# Tuning a nanobody against a cytidyltransferase-like domain

An arginine sits on a helix of the target, a cytidyltransferase-like domain-containing protein, its positive charge flanked by acidic residues. Beside it runs a strand rich in valine. Both belong to the site where our nanobody is modelled to bind.

Target sequence: MKLVYSYYVLDIVHKGHLLMMKNAKAIAGDDGKLIVGILTDEAVMEKKEKPILSFEERIELASAIKYVDVAVAQETYSPLPNVKRIKPDILMESTSHDEEAIEKAREYMDSINGKVVVLPYFPSQSSKEIKNSIKERS

Starting nanobody: EVQLVESGGGVVQPGGSLRLSCAASGFTISDYWMYWYRQAAGIERELIATISTRGSTVYVDSVKGRFTISRDNSENTMYLQMNSLRAEDTGLYYCARLQRRGRPKGYWGQGTLVTVSS

Predicted starting complex, target first:
């Protein structure tokens, strides 16, 4: 059974999130599992502002997305604590993530004979753009 | 100028084989993660396979064992060998280069059409 891990804030769900999850599930296959880590407020706030939606809302939304087999908390900004616990076959990364963080994750994944896949993040929208659009309408 | 040009598409019977090429110019192909995507009519582009700078390959499950991604650094060209083709493999096939964080979306070719006719 192939185990794929990807992780998100998921403050406002948009097409870019769904495309990443669809690709991640396609790698896992029908007999594999996609585990999605949802950053807690504390994890997000290591680097960014507090999310608008609560963690409970964000993880519930993740669980409702058809590509997601399991949604779990990610309690740190770095995926590595969860990755070390889960030991997935594939760690999904995004072009939006820090290159040094991606390389650190690759070093760990290599050590367990896993692989890292980096995909372009295709936002026709982003959470930031959506939030700004809402402000301009009010 | 970064350009990606796909070729090698065509019409093939189920069970047949095709080899797609992605000729790159304006950059060194081995310096980037490279991708094959396909798009069937009415569907978003979907990932097929990727090859890392180190040559590590990953495939979506539906093509694993049938498709092989590779590259030839001396020709600055990436390939997709497609064997045991099925009707559901019909679509427009794109190669892509990953853009680094904080840059516009990656570079794409115009695609090459693969039709698997029964």
């Amino acid at each position: 059974m192939k185990l794929v891990y990807s992780y998100y804030v998921l403050d406002i769900v948009h097409k870019g999130h769904l495309l990443m999850m669809k690709n991640a599930k396609a790698i896992a296959g029908d007999d594999g599992k996609l585990i999605v880590g949802i950053l807690t407020d504390e994890a997000v706030m290591e680097k960014k502002e507090k999310p608008i939606l609560s963690f409970e809302e964000r993880i519930e939304l993740a669980s409702a997305i058809k590509y997601v087999d399991v949604a779990v908390a990610q309690e740190t900004y770095s995926p590595l604590p969860n990755v070390k616990r889960i030991k997935p076959d594939i760690l999904m990364e995004s072009t939006s993530h820090d290159e040094e963080a991606i390389e650190k994750a690759r070093e760990y994944m290599d050590s367990i004979n896993g692989k890292v896949v980096v995909l372009p993040y295709f936002p026709s929208q982003s959470s930031k753009e959506i939030k700004n659009s809402i402000k301009e309408r009010s | 100028e970064v350009q990606l040009v796909e070729s090698g598409g065509g019409v093939v019977q189920p069970g047949g084989s095709l080899r797609l090429s992605c000729a790159a110019s304006g950059f060194t192909i081995s310096d980037y993660w490279m991708y094959w995507y396909r798009q069937a009519a009415g569907i978003e582009r979907e990932l097929i396979a990727t090859i890392s700078t180190r040559g590590s390959t990953v495939y979506v499950d539906s093509v694993k064992g049938r498709f092989t991604i590779s590259r030839d650094n001396s020709e600055n060209t990436m390939y997709l060998q497609m064997n045991s083709l099925r009707a559901e493999d019909t679509g427009l096939y794109y190669c892509a280069r990953l853009q680094r964080r904080g840059r516009p979306k990656g570079y794409w070719g115009q695609g090459t059409l693969v039709t698997v006719s029964s």

Every structure and outcome here comes from computation, not from an assay. Residues are numbered sequentially along each chain, not by an antibody scheme.

At the start, the binder's Trp33, Tyr35, Val58 and Leu98 lie along the target's Lys115 to Pro120 stretch, while its Arg54 and Arg100 reach the helix's acidic residues. Each round mutates the working design, the best one so far.

Round 1. With Ser56→Arg and Lys105→Leu, the nanobody is predicted to be a far worse binder than the starting design. Originally, Ser56 in CDR2 grazes target Lys115, and Lys105 in CDR3 rests against target Pro123. An arginine near a lysine could be repelled, but the variant has no reliable pose, and neither mutation can be blamed alone.

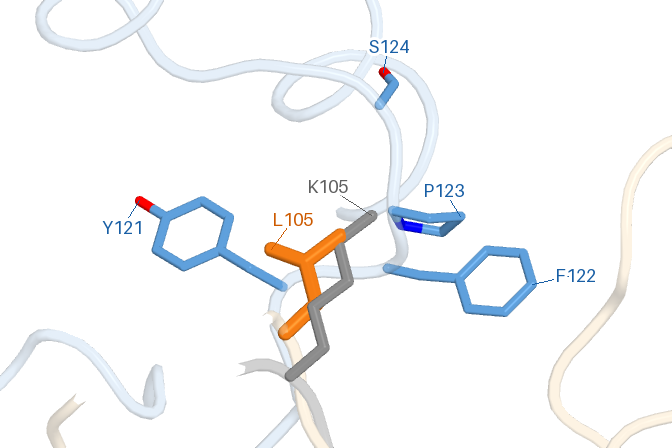
Lys105→Leu near target Tyr121, Phe122, Pro123 and Ser124, with the old side chain gray, the new one orange and target residues blue. These views use one predicted model apiece and draw its polar contacts as dashes; a bond that most other predictions lack is treated as absent in the text.

Round 2. The Arg54→Leu and Val58→Glu variant is expected to associate much less readily than the working design. Arg54 forms salt bridges with target Glu103 and Asp110, while Val58 nestles among target Ile27, Ile90, Lys115 and Val117. No convincing complex emerges, plausibly because leucine cannot keep those bridges and glutamate puts a charge into a greasy patch.

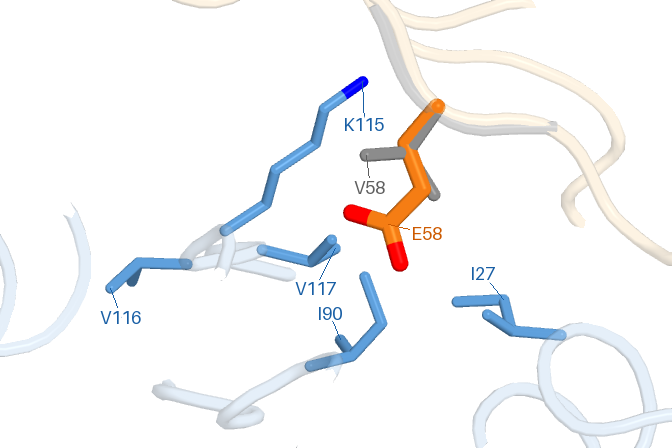
Val58→Glu, laid onto the earlier pose, among target Ile27, Ile90, Lys115 and Val117.

Round 3. Tyr35→Arg with Thr50→Gln is one to drop, as predicted binding is far weaker. Tyr35 in CDR1 hydrogen-bonds to the backbone of target Val118 and covers Val118 to Pro120, while Thr50 brushes target Val117. The variant cannot be placed with confidence, and long polar side chains probably suit this nonpolar surface poorly.

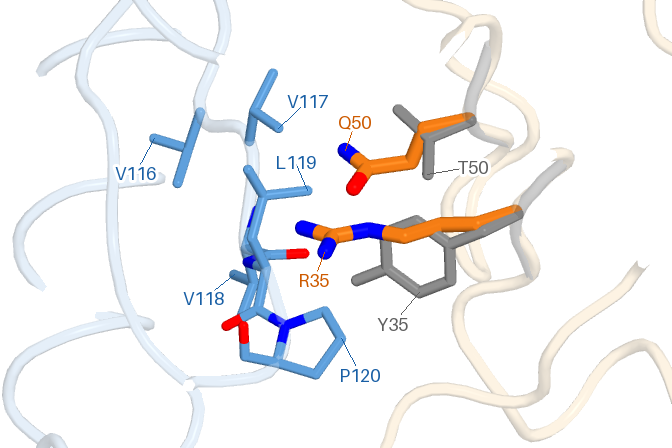
Tyr35→Arg and Thr50→Gln, laid onto the earlier pose, along target Val116 to Pro120.

Round 4. For Thr57→Val and Leu98→Ile, the computed verdict is little change, so neither is kept. Position 57 bonds to target Lys115 through its backbone, which valine does too. Ile98 keeps leucine's contacts with target Thr95, Val118 and Pro120 and adds Leu119, with no evident benefit.

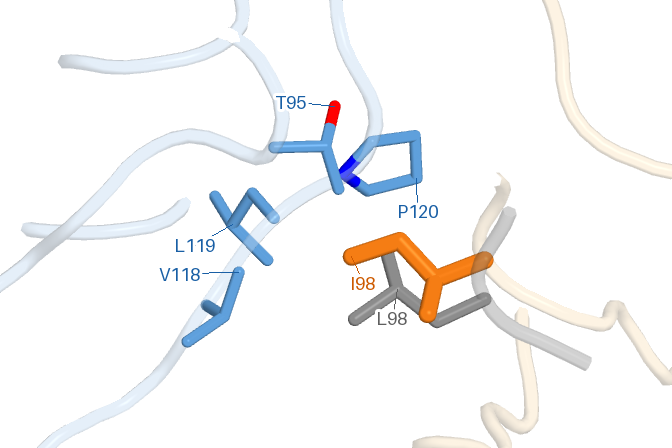
Leu98→Ile beside target Thr95, Val118, Leu119 and Pro120.

Round 5. It seems that Trp33→Phe and Gln99→Ser, placed in the working design, are unfavorable to predicted binding. Phe33 still meets target Val118 and adds target Arg106, while binder position 99 only skims target Thr95 either way. Elsewhere, binder Trp108 loses its contact with target Phe122. That loss or the smaller ring may explain the decline.

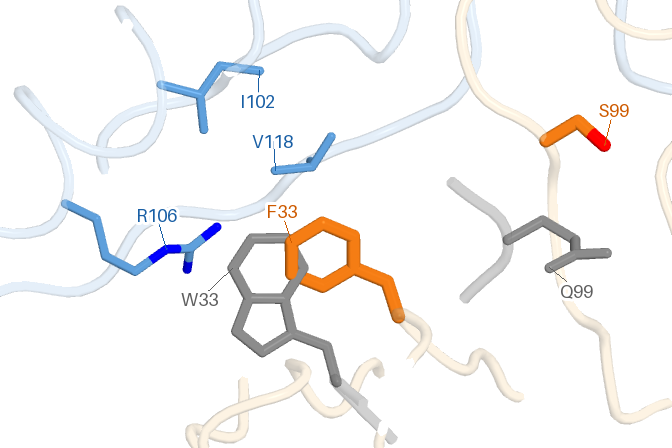
Trp33→Phe and Gln99→Ser with target Ile102, Arg106 and Val118.

Round 6. Trp33→Gln, Ser52→Trp and Arg101→Asn are worth a look, because together they severely impair modelled binding. Beforehand, Trp33 leans on target Val118, Ser52 just reaches target Arg106, and Arg101 shares a backbone hydrogen bond with target Thr95. The new pose is uncertain, but removing one large ring and adding another elsewhere could spoil the fit.

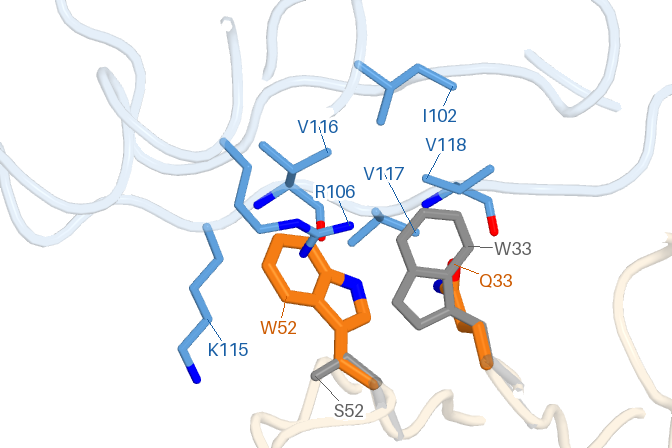
Trp33→Gln and Ser52→Trp, laid onto the earlier pose, near target Arg106 and Lys115 to Val118.

Round 7. Ser52→Lys with Arg100→Asn gives a far worse predicted binder than the working design. There is no dependable structure to inspect, but charge offers two possible reasons. Lysine brings a positive group to where serine lightly touches target Arg106, and asparagine cannot replace Arg100's salt bridge with target Glu99.

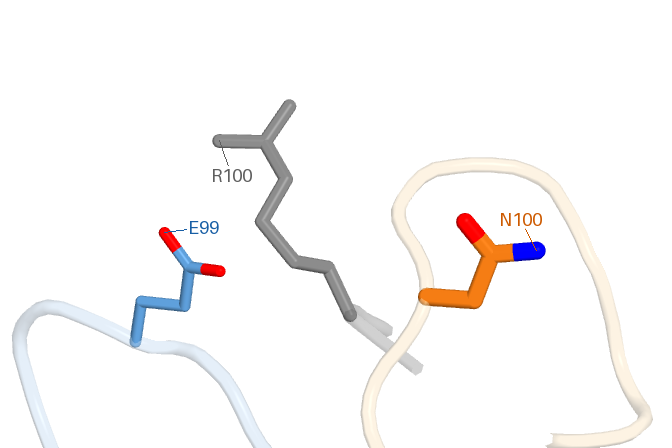
Arg100→Asn, laid onto the earlier pose, beside target Glu99.

Round 8. The Thr57→Asp and Arg101→Tyr variant is expected to associate about as readily as the working design, which stays unchanged. Asp57 keeps the backbone bond to target Lys115 and adds a salt bridge to it. Tyr101 trades a backbone bond with target Thr95 for packing and a hydrogen bond with target Glu99. New contacts need not bring a net gain.

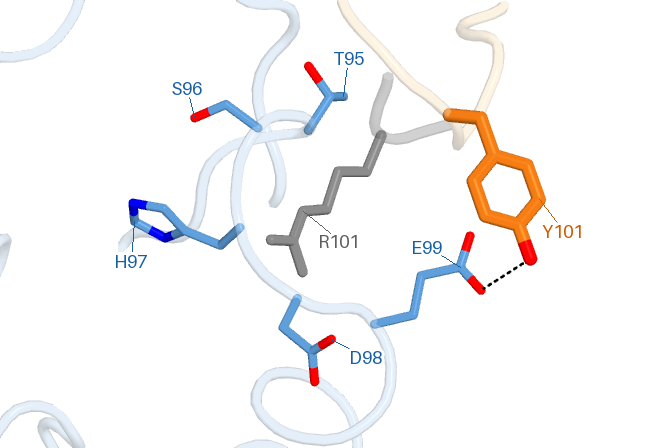
Arg101→Tyr beside target Thr95 to Glu99.

Round 9. Val58→Tyr with Lys105→Leu is discarded, as computed binding falls steeply and no credible pose remains. Tyrosine may be too large for valine's place among target Ile27, Ile90 and Val117. However, Lys105→Leu, which alters a contact with target Pro123, also features in round 1 and could contribute to both losses.

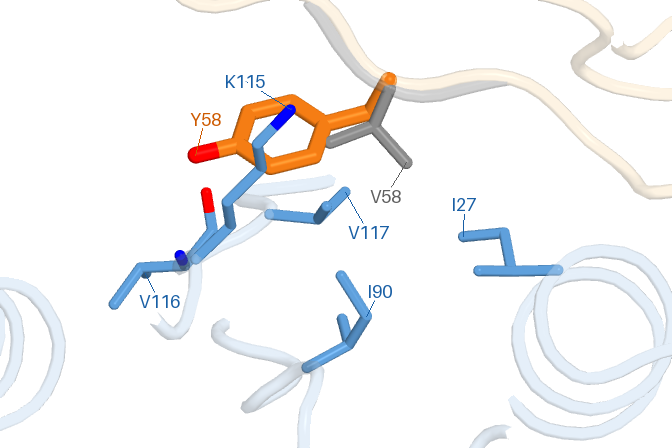
Val58→Tyr, laid onto the earlier pose, among target Ile27, Ile90, Lys115 and Val117.

Round 10. For Leu98→Asn and Arg103→Asn, the computed verdict is beneficial, and both enter the working design. Leucine's packing against target Thr95, Val118 and Pro120 gives way to glancing contact with Thr95 and Pro120. Binder position 103 has no lasting contact before or after. The contacts do not explain this gain.

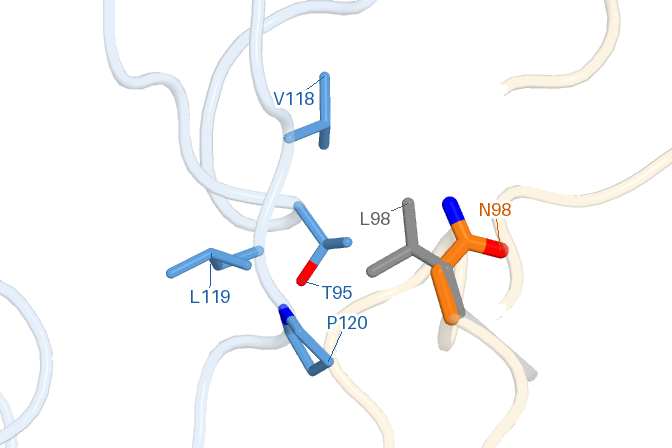
Leu98→Asn beside target Thr95, Val118, Leu119 and Pro120.

Round 11. Thr53→Asp and Tyr59→Asn appear favorable to predicted binding, and both are carried forward. Thr53 has no steady partner, whereas Asp53 forms a salt bridge with target Arg106. Position 59 grazes target Ile27 either way. Binder Trp33, Glu44 and Gln99 also gain contacts with target Arg106, Leu19 and Thr95, respectively. Pairing with the arginine is a likely cause, though it is not tested alone.

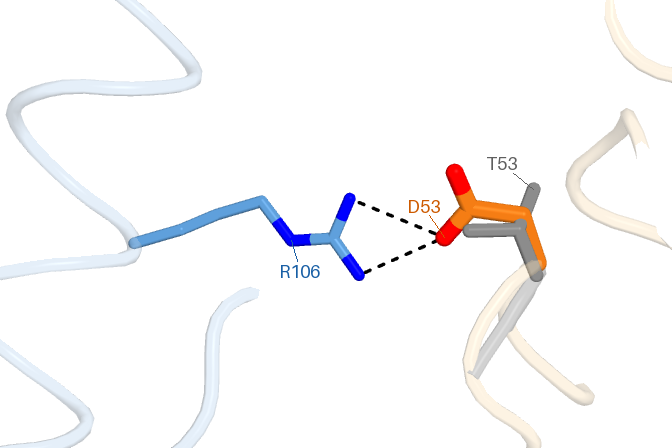
Thr53→Asp beside target Arg106.

Round 12. Thr50→Glu, Ser52→Lys and Arg101→Ser merit attention, because they greatly weaken modelled binding and leave the pose unresolved. In the working design, Thr50 now sits against target Val117, an awkward neighbor for a carboxylate. Lys52 again risks repulsion from target Arg106. Arg101 by now only brushes target Asp98 and Glu99, so its loss may matter less.

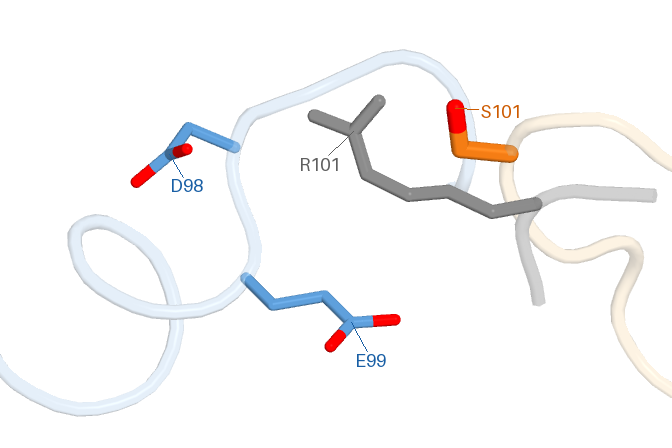
Arg101→Ser, laid onto the earlier pose, near target Asp98 and Glu99.

Round 13. With Tyr35→Phe and Ser56→Ile, the nanobody is predicted to be a worse binder than the working design. Phe35 still covers target Val118 to Pro120 but lacks the hydroxyl that bonds to Val118's backbone. Ile56 makes fuller contact with target Lys115, while binder Gln99 loses its hydrogen bond to target Thr95. The lost bonds may outweigh the added packing.

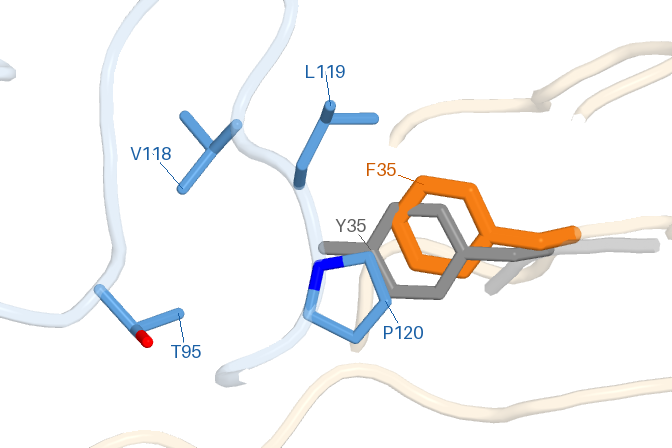
Tyr35→Phe beside target Thr95, Val118, Leu119 and Pro120.

Round 14. The Thr57→Ile, Asn98→Leu and Gly106→Met variant is a keeper, with better predicted binding. Ile57 retains the backbone bond to target Lys115, and the restored Leu98 reaches target Val118 as well as Thr95. Where glycine makes no steady contact, binder Met106 lies against target Pro120 and Pro123. The pose also shifts. Binder Pro104 meets target Thr95 and binder Trp108 meets target Pro123, while binder Arg100 nears the like-charged target Arg106. The binder's Tyr35 loses some packing and its Gln99 loses a hydrogen bond. Covering the prolines plausibly helps, but the credit belongs to the set.

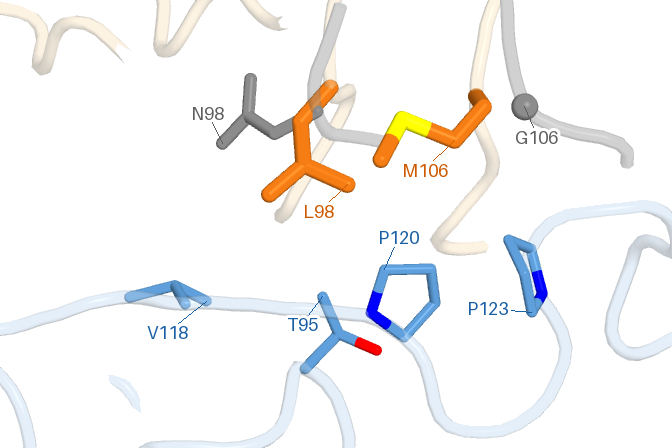
Asn98→Leu and Gly106→Met with target Thr95, Val118, Pro120 and Pro123.

Round 15. For Ser52→Trp, Asp53→Tyr and Asn59→Tyr, the computed verdict is detrimental. Trp52 presses against target Arg106, but Tyr53 gives up the salt bridge to it, and position 59 stays peripheral. Binder Arg54 also loses its bridge to target Glu103 and its packing against Arg106. Aromatic bulk seems a poor substitute for paired charges here.

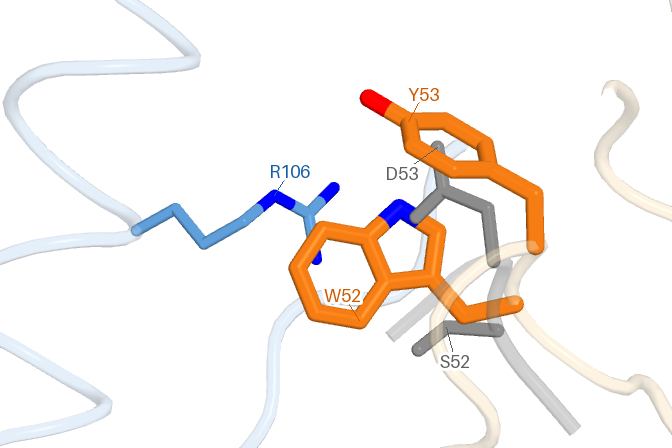
Ser52→Trp and Asp53→Tyr beside target Arg106.

The best design overall comes from round 14 and is predicted to bind far better than the start. It carries Thr53→Asp, Thr57→Ile, Tyr59→Asn, Arg103→Asn and Gly106→Met, with position 98 back at leucine.

Final nanobody: EVQLVESGGGVVQPGGSLRLSCAASGFTISDYWMYWYRQAAGIERELIATISDRGSIVNVDSVKGRFTISRDNSENTMYLQMNSLRAEDTGLYYCARLQRRGNPKMYWGQGTLVTVSS

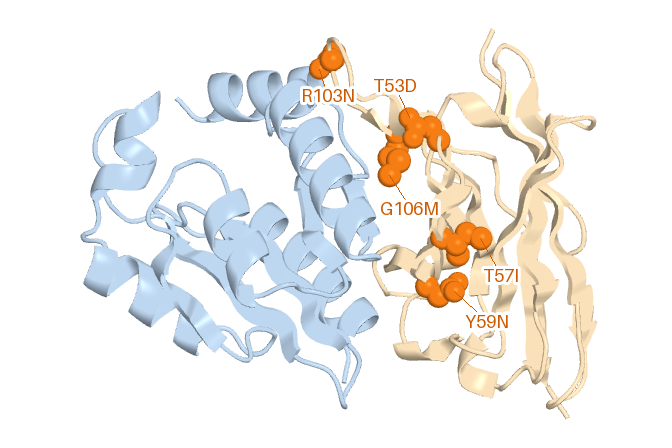
The final complex, with the target pale blue, the binder pale orange and side chains that differ from the start as orange spheres.

What does this target want from a binder? Along its strand, the predictions favor a nonpolar face secured by hydrogen bonds. That means a large ring at binder position 33, tyrosine with its hydroxyl at 35, and compact, uncharged side chains at 50 and 58. Position 57 bonds through its backbone and accepts varied side chains, and position 98 also has some latitude.

At the helix, they favor matched charges: binder Asp53 for target Arg106, and binder Arg54 and Arg100 for target Glu99, Glu103 and Asp110. In the favored design, binder Met106 and Trp108 cover the target's proline-bearing loop, while framework Glu44 pairs with target Lys15.

The predictions argue against charges facing target Val117, lysine near target Arg106, and removing the aromatic or salt-bridging side chains. Since every round combines mutations, each of these preferences remains an inference.